Student: What is the target, and where does the antibody sit on it?

Tutor: It is a nuclear transport factor 2 family protein from Acidimicrobiales, possibly just one domain of it. The site combines loops and strands, with hydrophobic side chains beside acidic ones. Every structure and binding outcome here comes from computation, not measurement.

Student: The target sequence is: MEAGDREAWLGIFAEDAVVQDPVGPSMFDEVGDGHRGPEARAAFWDTVIAPNPVQMRIHASYAGGDEVANVITIVNRFPDGSQALVPGIAIYCVDAAGKVRSLRAFWELDQMVFEPAPT

The starting antibody Fv is: VH: EVQLQQSGAELVKPGASVKLSCKASGYNSLSFDIHWVKQRPGRGLEWIGRIVMIFELVKYNLKFKSKATLTVDKPSSTAYMQLSSLTSEDSAVYYCARSRGRRFRYLDYWGQGTTLTVSS VL: QAVVTQESALTTSPGETVTLTCRSSTGAVTRGHYPNWVQEKPRHLFTGLIGGTSNRLPGVPARFSGSLIGNKAALTITGAQTEDEAIYFCALWQGSQWVFGGGTKLTVL

Co-folded model of the target and the binder:
């Protein structure tokens, strides 16, 4: 993820937004209270997202009220052409201005599938 | 079946550094965490820290934070622990062990151990 | 800081039921400590038995079970066998680090 990706990603959020990625106590959030506010979200980007550039594939999207649930695959590609795939669900809640107030991502590393490089 | 193959015994001088390795084999080896554990006679087992392989995310026991550095080479699925400023207190057998899943945090497979001797 | 305490040694006989315990100095052991039980046999052979309180790892004989009893984690061997003679460690997650107990040396005579 590039520097322009940082500004774009941070810019989708409302000021008081919370990011839980993944939801609950985890390697990125020991207590599981979420990354609340612009400073915590910036720290999450800088320490977690930027060092681990991933692509997100959206397979299906379901809207309800002010929320959207996406069925996703988190893709981590390696220089040798191999990749790791983690299935998950990401739920966005937006405000009246279209800013994200919450992002709740559900995924578990023990469901990861490894795809070796094409031969 | 998952296997953790550790590097061989090391004999080093005080003040030096050493880098121990733990190669993971088996399906989806990057999907789990590697923990490092120190064993000295009469001292039991001490948890040094763990690295989440795919994210290279490290957590240290505070006692070891200035002593140990955990890294991973993702293409080879090999975790490393570097121990710095070695003293006789660092002489021990060091194990790597894996854990999976945040719901069931457990150390299921262990490496065979690497004996480190710090001697002048 | 937190101290995890186990019996230093226990003796049992083949066919008997024996229970090893694991206590934390910080209070009651809960499922949030993710109690783990690990077996050490001669020549530094370590094998995981139980994780997350009661979850038996694949390939571990059914005679090994984990539970919470009172304020402690417990490992019960129902119908102990001579090959169960080993040192058994518990490990508890203490919020930010794993802390191992001192190990219980189980003798099966």
């Amino acid at each position: 993820m590039e520097a322009g990706d940082r500004e774009a990603w941070l810019g989708i959020f409302a000021e008081d937004a919370v990011v839980q990625d993944p939801v609950g106590p985890s390697m990125f959030d020991e207590v599981g209270d979420g990354h609340r506010g612009p400073e915590a979200r910036a720290a999450f980007w800088d320490t977690v997202i930027a060092p681990n550039p991933v692509q997100m594939r959206i397979h299906a999207s379901y809207a309800g009220g002010d929320e959207v649930a996406n069925v996703i695959t988190i893709v981590n590609r390696f220089p040798d052409g191999s990749q790791a795939l983690v299935p998950g669900i990401a739920i966005y809640c937006v405000d009246a201005a279209g800013k994200v107030r919450s992002l709740r991502a559900f995924w578990e590393l023990d469901q990861m599938v490894f795809e070796p490089a094409p031969t | 079946e998952v296997q953790l193959q550790q590097s061989g015994a090391e004999l080093v001088k005080p003040g030096a550094s050493v880098k121990l390795s733990c190669k993971a084999s088996g399906y989806n080896s990057l999907s789990f965490d590697i923990h490092w554990v120190k064993q000295r006679p009469g001292r039991g087992l001490e948890w040094i820290g763990r690295i989440v392989m795919i994210f290279e995310l490290v957590k240290y026991n505070l006692k070891f934070k200035s002593k140990a550095t955990l890294t991973v080479d993702k293409p080879s699925s090999t975790a490393y622990m570097q121990l710095s400023s070695l003293t006789s207190e660092d002489s021990a057998v060091y194990y790597c062990a894996r854990s999976r899943g945040r719901r069931f945090r457990y150390l299921d497979y262990w490496g065979q151990g690497t004996t480190l001797t710090v001697s002048s | 800081q937190a101290v995890v305490t186990q019996e230093s040694a226990l003796t049992t006989s083949p066919g008997e039921t024996v229970t090893l315990t694991c206590r934390s100095s910080t209070g009651a052991v809960t499922r949030g400590h993710y109690p783990n039980w690990v077996q050490e046999k001669p020549r530094h052979l370590f094998t995981g038995l139980i994780g997350g309180t009661s979850n038996r790892l694949p390939g571990v004989p059914a005679r090994f079970s984990g539970s919470l009893i009172g304020n402690k984690a417990a490992l019960t061997i129902t119908g102990a066998q001579t090959e169960d003679e080993a040192i058994y460690f518990c490990a508890l997650w203490q919020g930010s680090q794993w802390v191992f107990g001192g190990g219980t040396k189980l003798t099966v005579l």

How do we name positions?

Tutor: H: marks the heavy chain and L: the light chain, each numbered sequentially, not by an antibody scheme. Residues without a prefix are the target's. Each candidate is compared with the parent, the best design so far.

Student: H:N28 in CDR-H1 hydrogen-bonds to the backbone of M112 and F114, while H:F55 in CDR-H2 rests against M27, F28, N52, W107 and L109. True or false: H:N28K+H:F55G would outperform the parent.

Tutor: False, it is predicted to do far worse. No reliable binding arrangement emerges. Glycine removes the ring from a largely hydrophobic patch, and lysine cannot reproduce the short amide's geometry. Either replacement could be responsible.

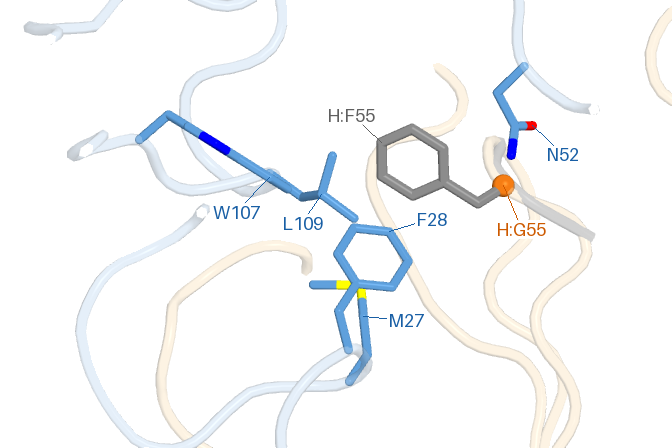
H:F55G, overlaid on the parent's pose near M27, F28, N52, W107 and L109, with the old side chain gray, the new one orange and target residues blue. Here and below, any dashes link polar atoms that lie close in one sampled model; the description keeps to bonds found in a majority of the models.

Student: H:L30 in CDR-H1 leans on F78, and H:G101 in CDR-H3 grazes D110. Would I regret ordering H:L30F+H:G101R?

Tutor: Probably, as predicted binding gets worse. Its placement is too uncertain to read contacts from. Both replacements add bulk, so crowding is plausible, even though arginine's charge might seem to suit D110.

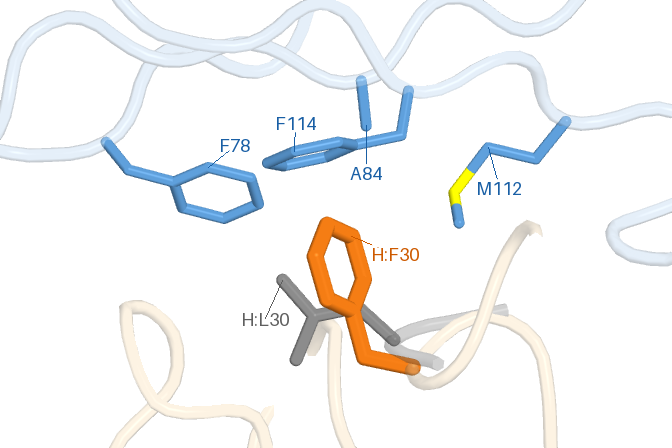
H:L30F beside F78, A84, M112 and F114.

Student: H:S31 in CDR-H1 touches M112, and H:L57 in CDR-H2 lies against M27 and F28. Is H:S31M+H:L57M a stronger binder than the parent?

Tutor: No, it is modelled as weaker, with no trustworthy pose. Methionine may be too long to stand in for serine, or too flexible to stand in for leucine, but the pair cannot be separated.

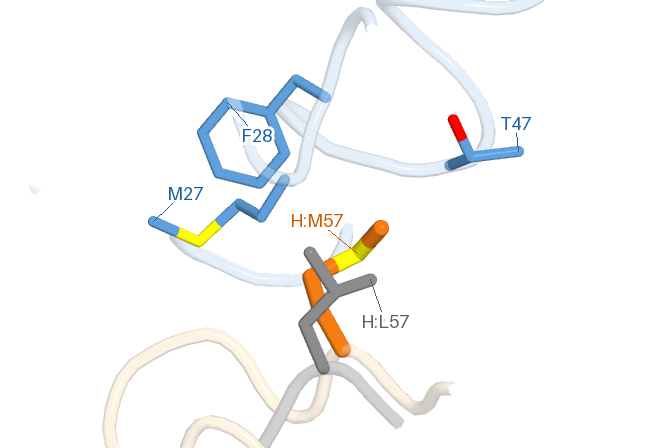
H:L57M with M27, F28 and T47.

Student: H:F55 and H:L57 share M27 and F28, with the ring also reaching N52, W107 and L109. Does H:F55Y+H:L57I lose or gain affinity?

Tutor: Neither, by the prediction. Both new residues keep those partners, while H:Y27 settles against F114 and H:I54 against N76. Preserving an aromatic ring and a branched hydrophobic side chain seems sufficient here.

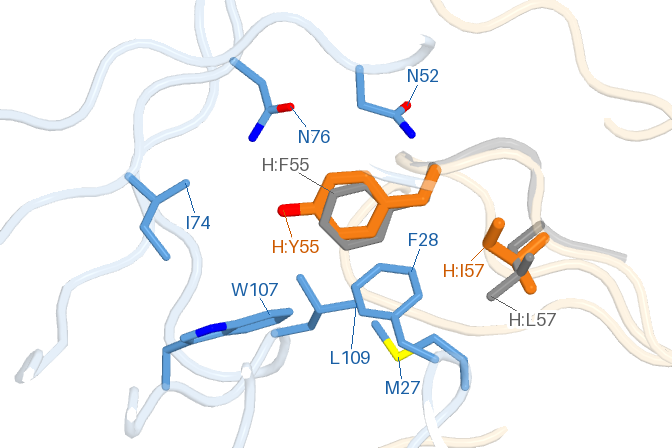
H:F55Y+H:L57I among M27, F28, N52, W107 and L109.

Student: H:L30 contacts F78, and H:R102 in CDR-H3 hydrogen-bonds to the V23 backbone. Is the effect of H:L30Y+H:R102I on affinity positive, negative or null?

Tutor: The computed effect is negative, and the docking is uncertain. Isoleucine's side chain has neither charge nor hydrogen-bond donors. Both candidates with a ring at H:30 also fare worse, which hints at limited room, though each carries another replacement.

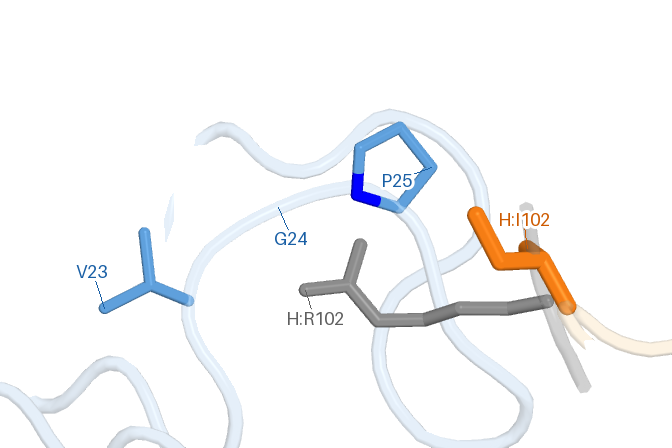
H:R102I near V23, G24 and P25.

Student: H:Y27 in CDR-H1 only brushes V113 and F114, as H:R50 in CDR-H2 does M27 and E30. True or false: H:Y27T+H:R50G would beat the parent.

Tutor: False, the two are expected to tie. Neither new residue keeps a steady contact, suggesting that those glancing touches contribute little.

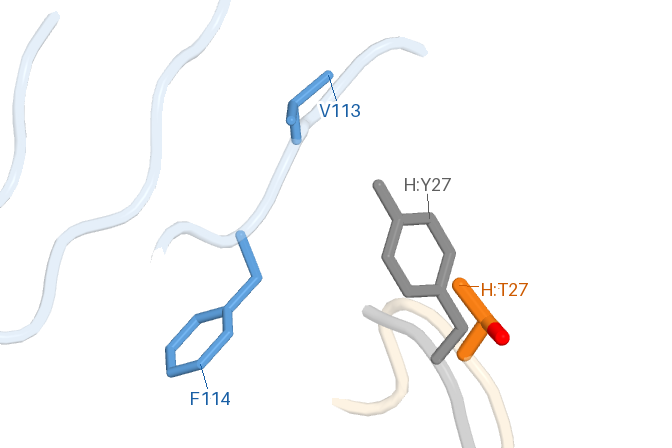
H:Y27T next to V113 and F114.

Student: Take the H:F55 ring, on its patch around M27 and L109, together with H:R102, bonded to the V23 backbone. Is H:F55Y+H:R102K an order I'd regret?

Tutor: Not really, since predicted binding is about unchanged. Tyrosine again keeps the ring's partners, H:I54 reaches N76, and H:K102 lies against E108. A long, positive side chain may suit this acidic neighbourhood even without the V23 bond.

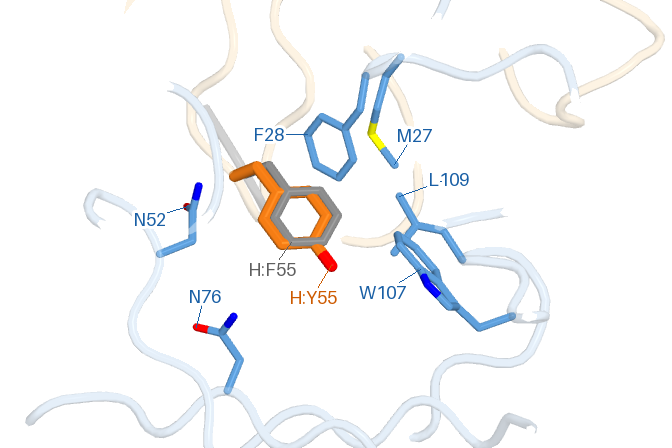
H:F55Y surrounded by M27, F28, N52, N76, W107 and L109.

Student: H:R50 skims M27 and E30, and H:G101 skims D110. Does H:R50V+H:G101K bind more strongly than the parent?

Tutor: No, it is predicted to be far weaker and finds no convincing pose. H:R50 was dispensable in an earlier candidate, whereas both candidates with a long, positive residue at H:101 decline. I infer that the loop may need glycine's size or flexibility, though valine at H:50 could also hurt.

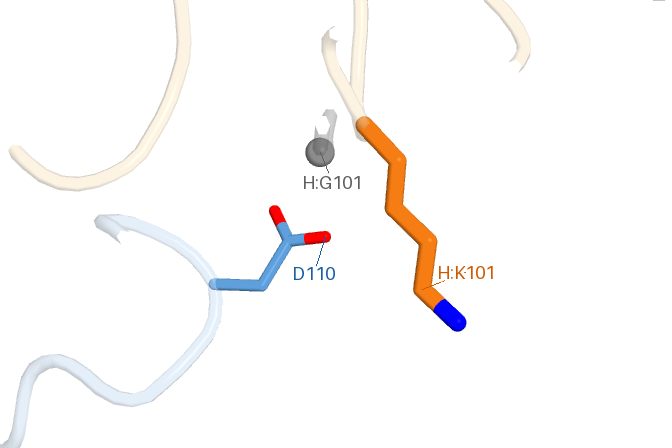
H:G101K near D110.

Student: H:I54 in CDR-H2 nestles against F78, L109 and M112, while L:G32 in CDR-L1 has no stable contact. Is affinity gained or lost with H:I54V+L:G32R?

Tutor: It is gained in the model, so this becomes the parent. H:V54 keeps those partners and adds F114, and L:R32 hydrogen-bonds to the V31 backbone. H:L30 moves from F78 to F114, H:F55 reaches N76, and H:R100 forms a salt bridge with D110. Meanwhile H:N28 loses its F114 bond and H:S31 leaves M112. The smaller valine may let the loop seat better, but the new hydrogen bond could matter too.

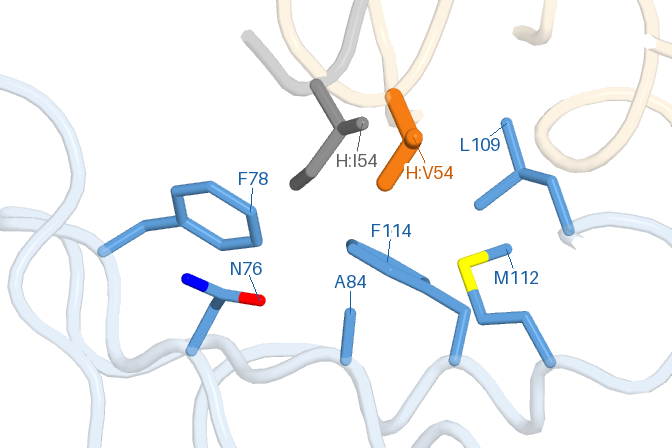
H:I54V among F78, L109, M112 and F114.

Student: In this parent, H:V52 in CDR-H2 touches M27, and H:V54 meets F78, L109, M112 and F114. Is H:V52S+H:V54I positive, negative or null for affinity?

Tutor: Strongly negative, as computed. H:S52 still touches M27, but H:I54 misses F114. H:F55 trades N76 for W107, H:R102 leaves S26, and H:K74 meets F78. Polar serine is probably a poorer partner for methionine, and restoring isoleucine may undo a closer fit. Their shares are unknown.

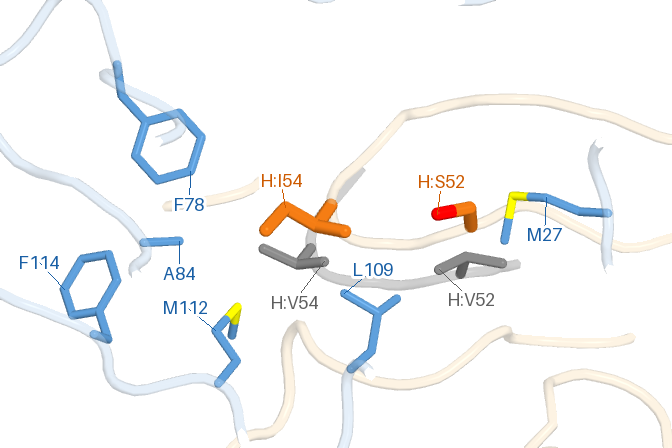
H:V52S+H:V54I with M27, F78, L109, M112 and F114.

Student: Neither H:F32 nor H:D33 in CDR-H1 has a lasting target contact. True or false: H:F32D+H:D33F would outperform the parent.

Tutor: True, it is predicted to do better, and it is carried forward as the parent. H:F33 now rests on M27, while H:D32 stays uninvolved. H:F104 gains P25, framework residue H:K74 gains F114, and H:R102 leaves S26 and pairs with the charge of E108. The H:R100 bridge to D110 disappears. The swap plausibly puts the ring where it can cover methionine, although moving the acid may also help.

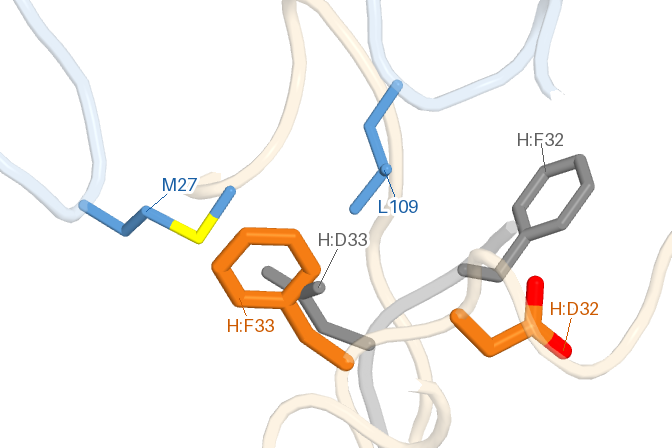
H:F32D+H:D33F near M27 and L109.

Student: L:R31 in CDR-L1 and L:S96 in CDR-L3 make no consistent contact. Would I regret ordering L:R31T+L:S96G?

Tutor: Not really, because modelled binding stays about the same. The new residues do not engage the target either, so these positions probably lie outside the working interface.

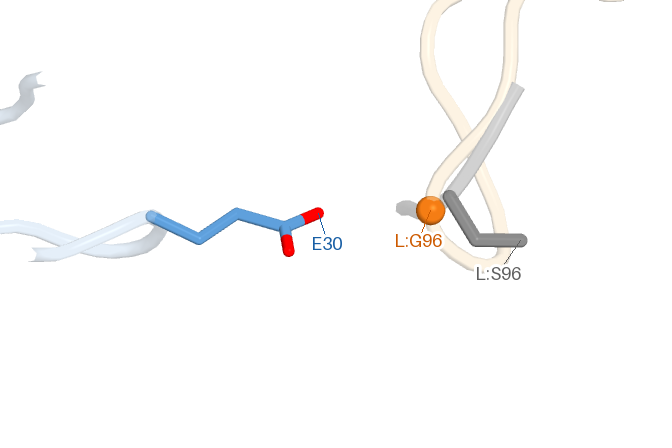
L:S96G and the target's E30.

Student: H:V54 sits among F78, L109, M112 and F114. H:R105 in CDR-H3 holds E30 through a salt bridge and a backbone hydrogen bond. Is H:V54W+H:R105H stronger than the parent?

Tutor: No, the prediction is far weaker. H:W54 keeps F78 and M112 and reaches A84, but gives up L109 and F114. H:H105 lets go of E30. H:F55 shifts from N76 and F78 to F28 and N52, and H:N28 loses a bond to the D110 backbone. Tryptophan may be too large for this spot, though the lost salt bridge could contribute.

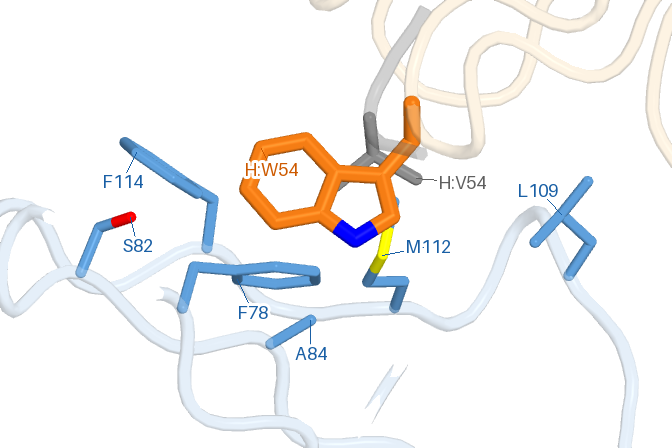
H:V54W amid F78, A84, L109, M112 and F114.

Student: H:R105 grips E30 in the parent, and its neighbour H:Y106 has no regular contact. Does H:R105H+H:Y106E lose or gain affinity?

Tutor: Neither, as far as the prediction goes. Neither new residue holds the target steadily, but L:W93 now touches E30 and H:F55 touches N52. The H:R105 bridge therefore looks expendable, which points to tryptophan as the likelier cause of the previous drop.

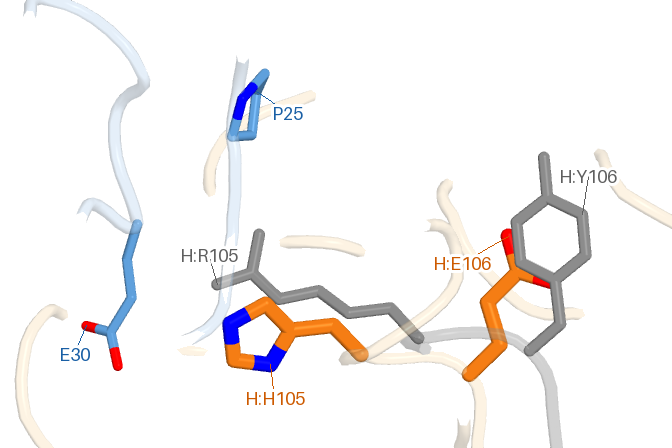
H:R105H+H:Y106E near P25 and E30.

Student: Which design is best overall?

Tutor: The one carrying H:F32D+H:D33F+H:I54V+L:G32R. It is predicted to bind far better than the start, with moderate confidence in the interface. Its sequence is: VH: EVQLQQSGAELVKPGASVKLSCKASGYNSLSDFIHWVKQRPGRGLEWIGRIVMVFELVKYNLKFKSKATLTVDKPSSTAYMQLSSLTSEDSAVYYCARSRGRRFRYLDYWGQGTTLTVSS VL: QAVVTQESALTTSPGETVTLTCRSSTGAVTRRHYPNWVQEKPRHLFTGLIGGTSNRLPGVPARFSGSLIGNKAALTITGAQTEDEAIYFCALWQGSQWVFGGGTKLTVL

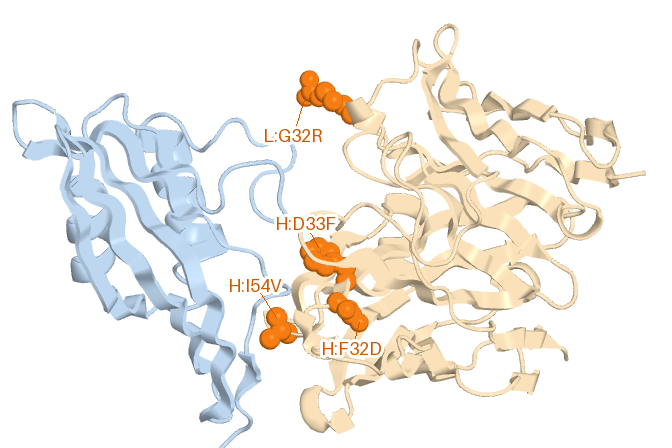
The whole final complex, with the target pale blue, the binder pale orange and the side chains that differ from the start as orange spheres.

Student: So what does this target want from a binder?

Tutor: The predictions favor well-fitted hydrophobic side chains, chiefly from the heavy chain. Compact H:V54 serves F78, L109, M112 and F114, with H:L30 also on F114. M27 takes H:F33, H:V52 and a ring at H:55, where tyrosine was tolerated in earlier parents. F28 takes a branched residue at H:57, and H:F104 covers P25 and S26.

Around that core, the favored design uses the H:N28 amide to bond to the backbone of D110 and M112, and positive H:R102 and H:K59 to meet E108 and E30. The L:R32 bond to V31 is not among its final contacts, so that residue's role is uncertain.

The predictions argue against tryptophan at H:54, glycine at H:55, serine at H:52, rings at H:30 and long, positive residues at H:101. Each warning comes from paired replacements, so none is established alone.